The target is a PepSY domain-containing protein from Azospirillum: MFGTVLPAAAQSPATQAAPAQSTPALPLFDPANPPRIDAGPLAPGATAFTEAQARRWLMRAGMSNITDLMLGEDGIWRGQAERQGNLFPVSLDRNGDIATH

The starting design is a 90-residue minibinder: SKLRRLKRKLKRLAKRLKKRFKKRFKKRFPKYVKQFDKAFDIFVKRNYKDLLIILEDLEKEFGGDDDAILAQLAKYEWEAFVNAFLAKIN

Backbone model:
Amino acid sequence: MFGTVLPAAAQSPATQAAPAQSTPALPLFDPANPPRIDAGPLAPGATAFTEAQARRWLMRAGMSNITDLMLGEDGIWRGQAERQGNLFPVSLDRNGDIATH
Amino acid sequence: SKLRRLKRKLKRLAKRLKKRFKKRFKKRFPKYVKQFDKAFDIFVKRNYKDLLIILEDLEKEFGGDDDAILAQLAKYEWEAFVNAFLAKIN
């Protein structure tokens, strides 16, 4: 039977929403997984956050005016962000943990 | 140019997003309804560059489907808006 199961348009890993999907970068729409700020040391390593996803995650944490956002070789996004009128350096690791500096 | 097109599209979608956010805002923050229009306009202005980058990324995923793109913005940027608003009134 034709299962519309074969449209390659899925690209999609969605059917494989398997256990490794506990990575916070993918569930931007999951309100049960809020951003954590200054909760501990950041974890280096390959990140699933694209630039757009990193910006959305930082904005979800209440930050704005995100500039100079660059992905380091250690897998950590680094840039500057504004919160409560203050501009400061920020970092985002592969788990969605945010450090302010 | 591509930037002018994205700016025009963001302006159009922001008007529609504003209407959706206002409905939710009235339910969640009834005491602050008079402040909504200014708060939303400030949110778009302060995040303008970020919203353009997000819009371009959503176009890669959803093409020219403005309704799908609006649905994504309405779903995911709501929390960013709320958190920015709460930071202002505190």

The site centres on a target helix bearing A52, R55, R56, M59 and R60, flanked by loops that include F29 and G62 to I66. The binder meets it with helices 2 and 3. All structures and binding effects described here are computed, not measured.

## Design 1

Q: What does Q72→P + K75→R do in binder helix 3?

A: Predicted affinity falls sharply. Q72 grazes target R56 and K75 rests on target F29, but the mutant cannot be placed reliably. Proline may disrupt the helix, though its effect is not isolated.

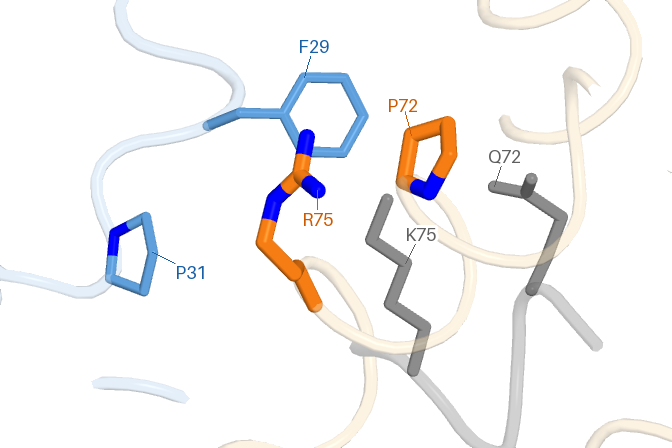
Q72→P + K75→R near target F29 and P31, with old side chains gray, new ones orange and target residues blue. These views use one predicted model apiece and draw its polar contacts as dashes; a bond that most other predictions lack is treated as absent in the text.

## Design 2

Q: How does Y76→D + E77→S fare in the same helix?

A: It is predicted to bind far better and becomes the current lead. Y76 lies against target L28, F29 and R56, whereas D76 forms salt bridges with target R56 and R60 and a backbone hydrogen bond with R60. S77 gives up the bridge from E77 to R56, but binder D57 and E61 now pair with that arginine. Better placement of negative charge plausibly explains the gain.

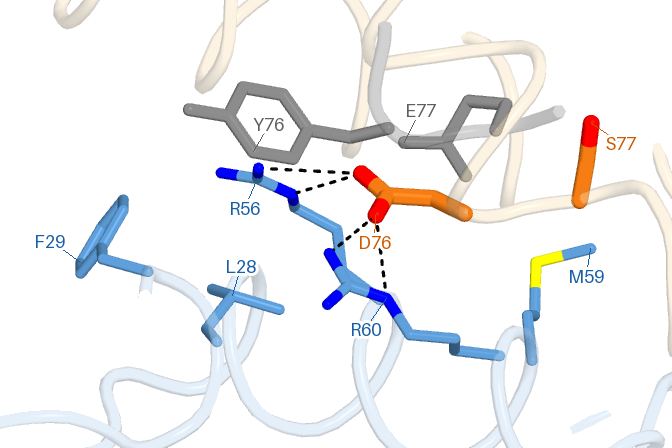
Y76→D + E77→S with target F29, R56, M59 and R60.

## Design 3

Q: What if the current lead takes D57→Y + A80→F?

A: Computed binding drops steeply, and no dependable complex emerges. Tyrosine cannot keep the salt bridge from D57 to target R56, and phenylalanine may not fit where A80 nestles against target M59.

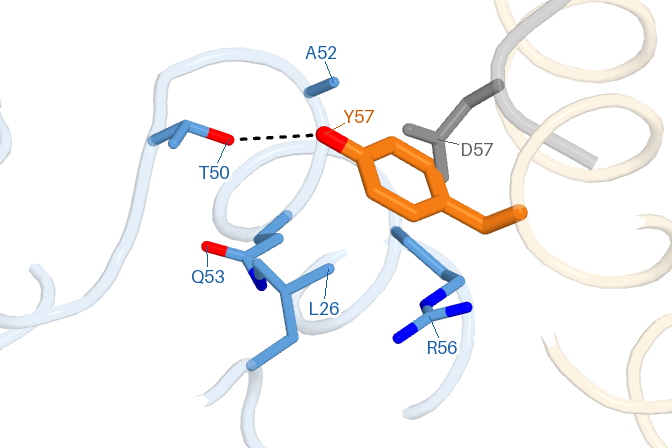
D57→Y beside target A52, Q53 and R56.

## Design 4

Q: What follows from K45→E + E79→F?

A: Predicted binding is weaker. Position 45 makes no lasting contact either way, and F79, like E79, only skims target M59, R60 and G62. Binder A80 loses its backbone hydrogen bond to M59, so the ring may disturb its neighbour.

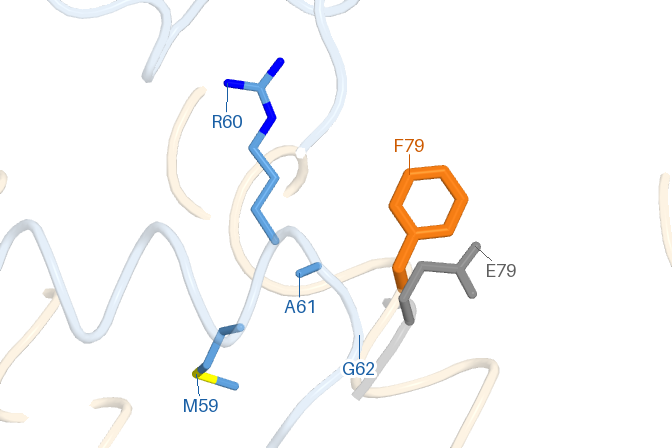
E79→F near target M59, R60 and G62.

## Design 5

Q: How does helix 2 respond to N47→T + D50→N?

A: Predicted affinity is about the same, so the current lead stays. T47 drops the hydrogen bond from N47 to the target N65 backbone. N50 replaces a salt bridge to target R55 with a hydrogen bond and still reaches the target I66 backbone, suggesting that a neutral polar group can serve here.

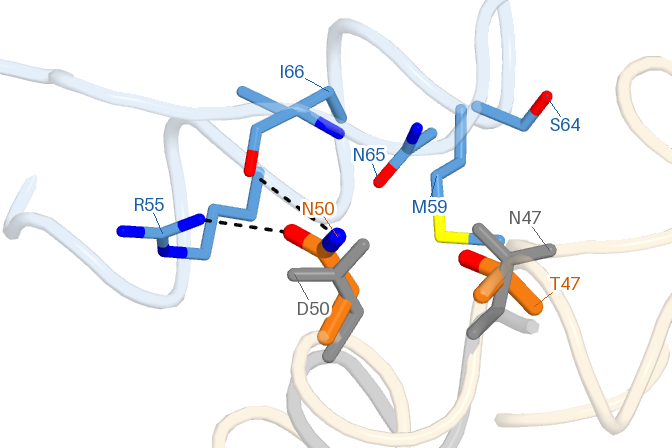
N47→T + D50→N with target R55, N65 and I66.

## Design 6

Q: And N47→G + I53→V?

A: This pair is expected to reduce affinity. G47 loses hold of target N65, and binder F43 leaves target M59. V53 still sits against target A52 and R55, as I53 does. Glycine may loosen the helix, or valine may cover the patch less fully.

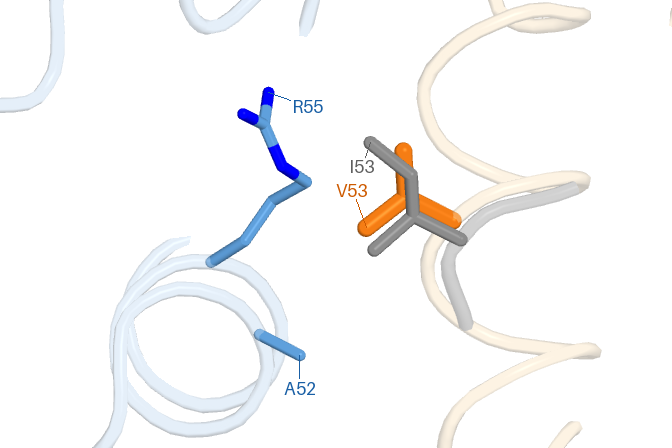
I53→V against target A52 and R55.

## Design 7

Q: What comes of E61→W + A80→H?

A: The design is predicted to bind much worse, with no trustworthy pose. Tryptophan removes the charge that pairs E61 with target R56, while histidine may crowd target M59.

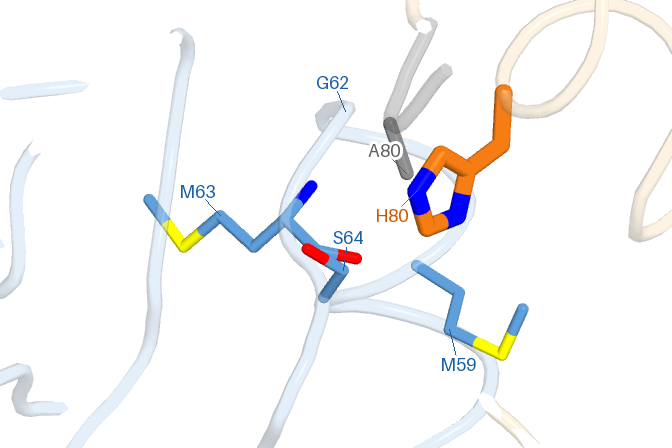
A80→H near target M59, G62 and S64.

## Design 8

Q: Where does D57→E + D76→F lead?

A: Computed binding goes down a long way. E57 preserves the contacts of D57 with target A52 and R56. F76 lies against target F29, R56 and M59 but forfeits the salt bridges to R56 and R60. As in design 2, position 76 appears to favor an acid over a ring.

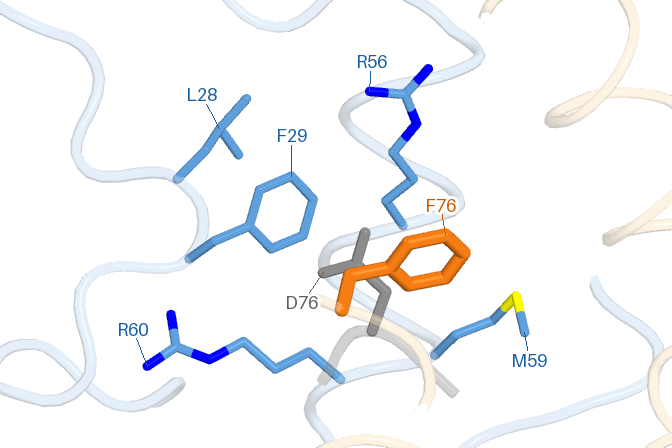
D76→F among target F29, R56, M59 and R60.

## Design 9

Q: What is the effect of E61→R + E79→Y?

A: Predicted affinity falls. Where E61 attracts target R56, R61 brings a like charge close to it, probably causing repulsion. Y79 reaches target F29, but binder A80 again loses its backbone hydrogen bond to target M59.

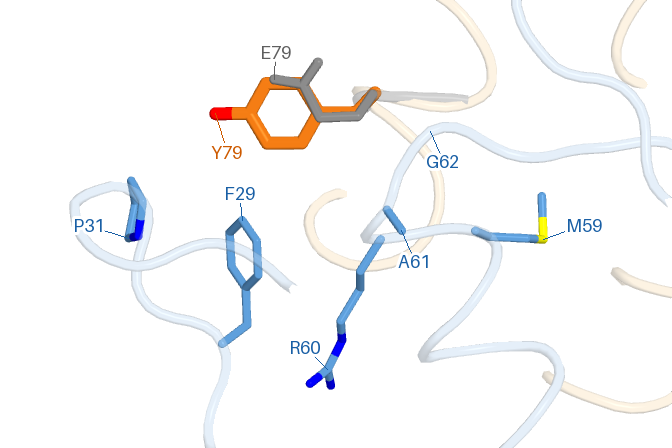
E79→Y with target F29, M59 and R60.

## Design 10

Q: How do I54→Y + N83→W affect the current lead?

A: They are expected to reduce affinity greatly, leaving the pose uncertain. I54 normally leans on target R56, and binder N83 on target G62. Either ring could be too bulky.

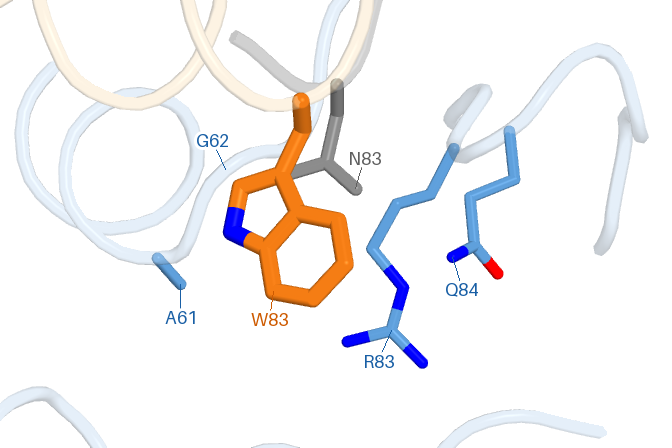
Binder N83→W near target G62, R83 and Q84.

## Design 11

Q: What happens with K75→E + A84→I in helix 3?

A: Predicted binding is stronger, and this becomes the current lead. K75 brushes target R60, whereas E75 settles against target P31. Binder I84 lightly meets target S64, where alanine has no lasting contact. Binder N47 gains contact with target M59 and a hydrogen bond to S64, although F43 and A80 lose interactions with M59. Removing positive charge near the target's arginines may help, but neither mutation is tested alone.

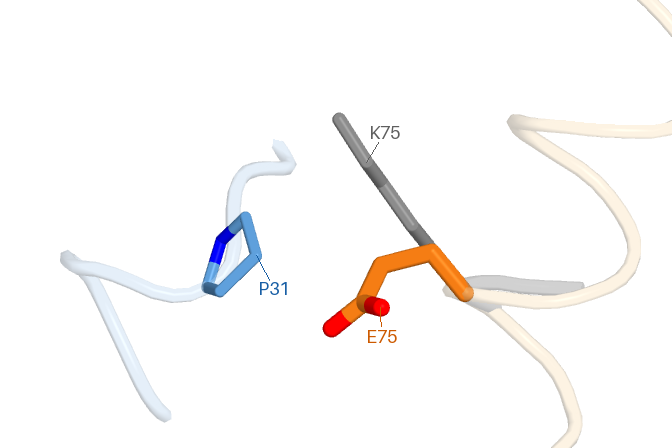
K75→E beside target P31.

## Design 12

Q: Starting from that design, what does Q72→Y + A80→V do?

A: Predicted affinity falls a great deal. Y72 loses the hydrogen bond from Q72 to the target F29 backbone. V80 still meets target M59 and G62, but binder R46 parts from target E82 and binder N47 from M59. Even valine may wedge the surfaces apart.

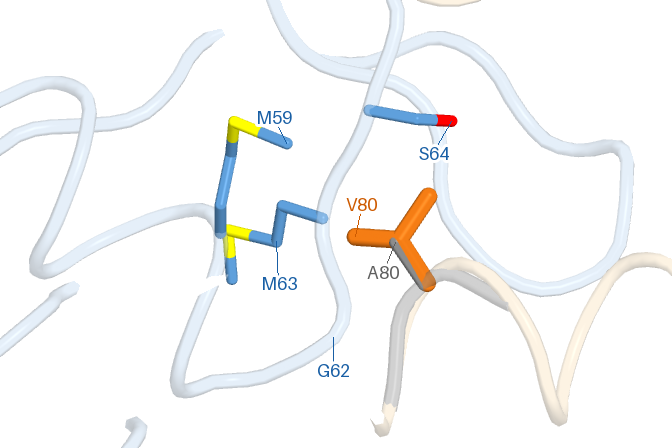
A80→V near target M59 and G62, with the old binder laid onto the new pose.

## Design 13

Q: What about Q72→K + A80→M at the same positions?

A: Predicted binding is much weaker. K72 retains the hydrogen bond to target F29. M80 touches target M59 and S64 instead of M59 and G62, and binder N47 loses contact with M59 and S64. Methionine seems to displace it, further suggesting that position 80 has little room.

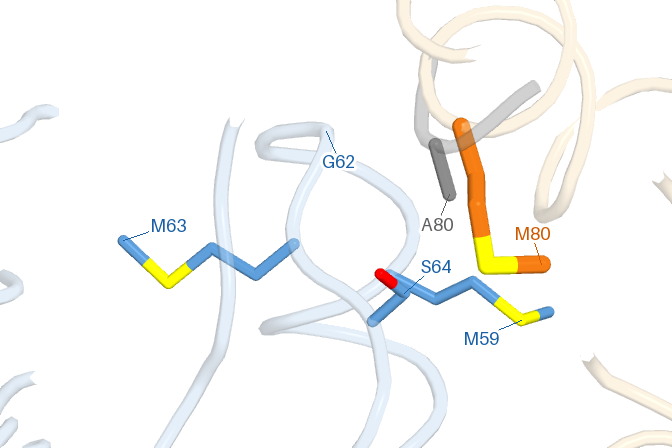
A80→M with target M59, G62 and S64.

## Design 14

Q: How does I53→A + K88→L compare?

A: It is predicted to bind worse. A53 hardly reaches target A52 and R55, which isoleucine covers. Position 88 stays off the interface, so lost packing at 53 is the likelier cause.

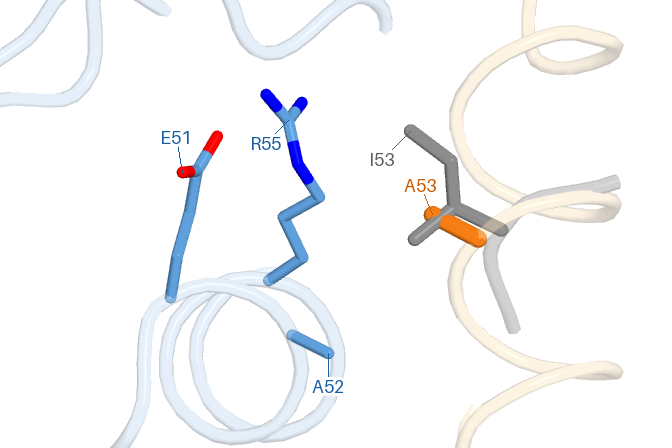
I53→A beside target E51, A52 and R55.

## Design 15

Q: What results from L51→F + A87→S?

A: Computed binding is essentially unchanged, and the current lead stands. F51, like leucine, only grazes target M59, while S87 keeps alanine's contact with target Q84. Binder F43 and A80 regain interactions with M59 as N47 loses its own, perhaps an even trade.

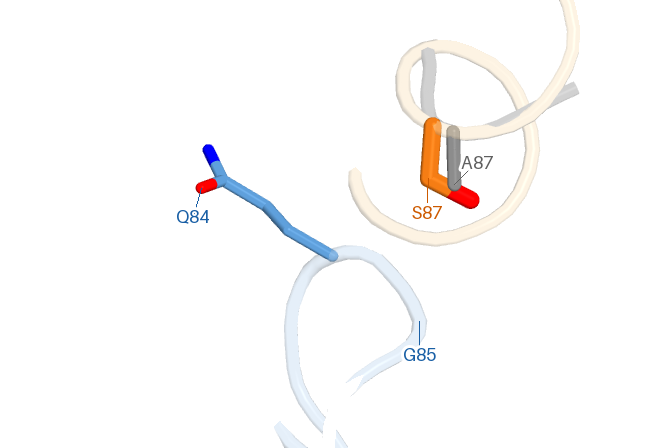
A87→S next to target Q84 and G85.

## Design 16

Q: What does I53→R + E61→S bring?

A: Predicted affinity goes down. R53 gains a salt bridge to target E51 but leaves target A52, and S61 abandons the bridge to target R56. The new charge pair apparently cannot offset these losses.

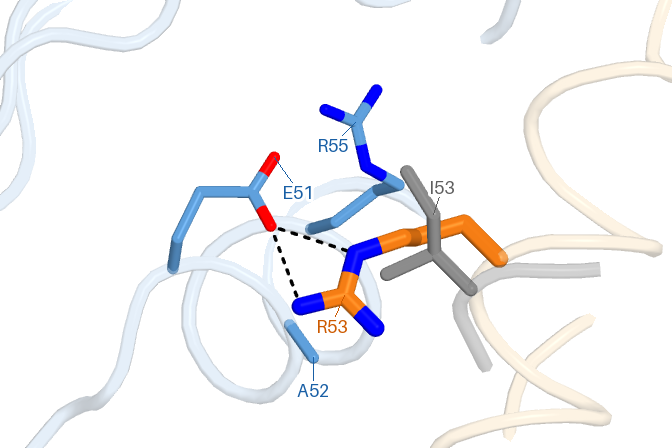
I53→R with target E51, A52 and R55.

## Design 17

Q: What if I53→A is paired with E79→F?

A: The design is predicted to bind far worse. A53 again thins the contact with target A52 and R55, while F79 skims target M59, R60 and G62 as glutamate does. The fall exceeds that of design 14, suggesting an added cost from F79 that the contacts do not explain.

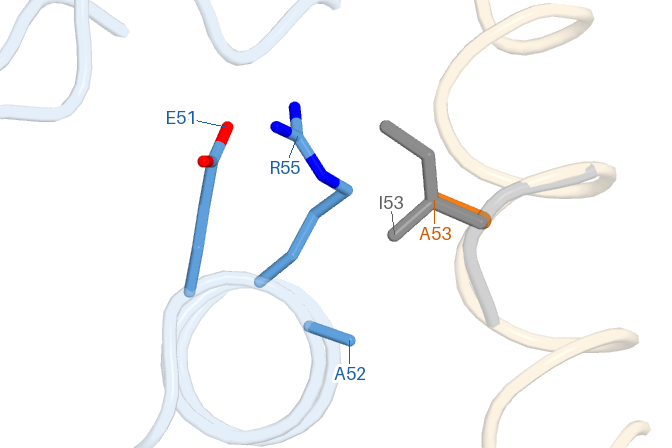
I53→A near target A52 and R55.

## Design 18

Q: How does I53→Q + N83→Y turn out?

A: Computed binding goes down. Q53 hydrogen bonds to target R55 but lets go of target A52. Binder Y83 lies against target G62, R83 and Q84, without asparagine's hydrogen bonds to the G62 backbone and Q84. Either loss could matter.

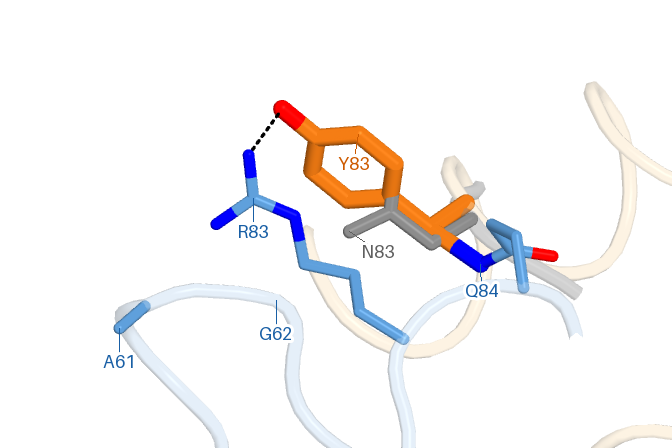
Binder N83→Y among target G62, R83 and Q84.

## Design 19

Q: What does R46→K + E79→Q change?

A: Predicted affinity holds about level, so the current lead remains. K46 keeps arginine's salt bridge to target E82 and also touches target S64 and N65. Q79 rests against target G62, suggesting that this position does not need a charge.

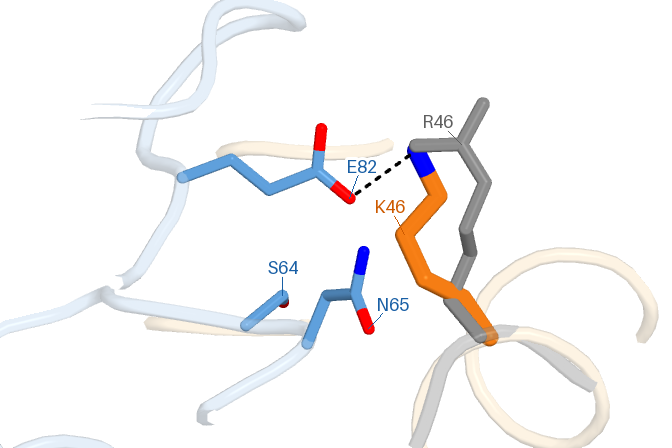
R46→K with target S64, N65 and E82.

## The resulting binder

The best overall is design 11, which carries K75→E + Y76→D + E77→S + A84→I. It has a confidently modelled interface and is predicted to bind far better than the start.

Its sequence is: SKLRRLKRKLKRLAKRLKKRFKKRFKKRFPKYVKQFDKAFDIFVKRNYKDLLIILEDLEKEFGGDDDAILAQLAEDSWEAFVNIFLAKIN

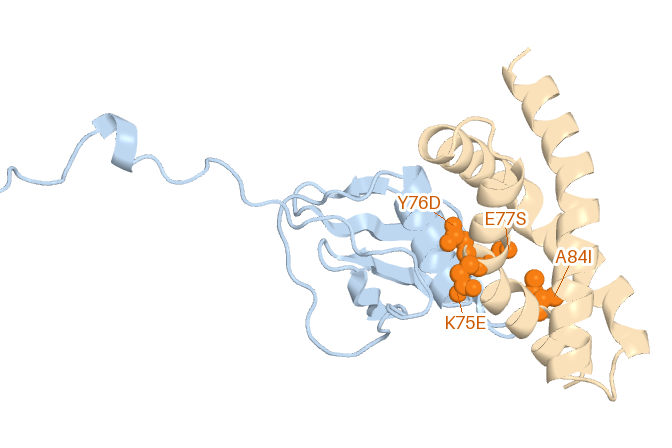
The whole final complex, with the target pale blue, the binder pale orange and side chains that differ from the start as orange spheres.

## What this target wants

The predictions favor acidic side chains around target R56 and R60, supplied by binder D76, D57 and E61. They also favor isoleucine at 53, covering target A52 and R55, and a small alanine at 80 against target M59 and G62. Binder I54 adds hydrophobic contact with R56 and M59.

Polar groups secure the edges in the model. Binder position 46 takes arginine or lysine to pair with target E82, and 50 takes aspartate or asparagine to reach target R55 and I66. Binder N47, Q72 and N83 hydrogen bond to the target's loops. E75, S77 and I84 are worth keeping, though their separate contributions are unknown.

The predictions argue against larger residues at 80, aromatic rings at 76, 79 or 83, smaller or polar residues at 53, and removing or reversing the charge at 61. Because every mutation comes paired with another, these preferences are inferences, firmest where several designs agree.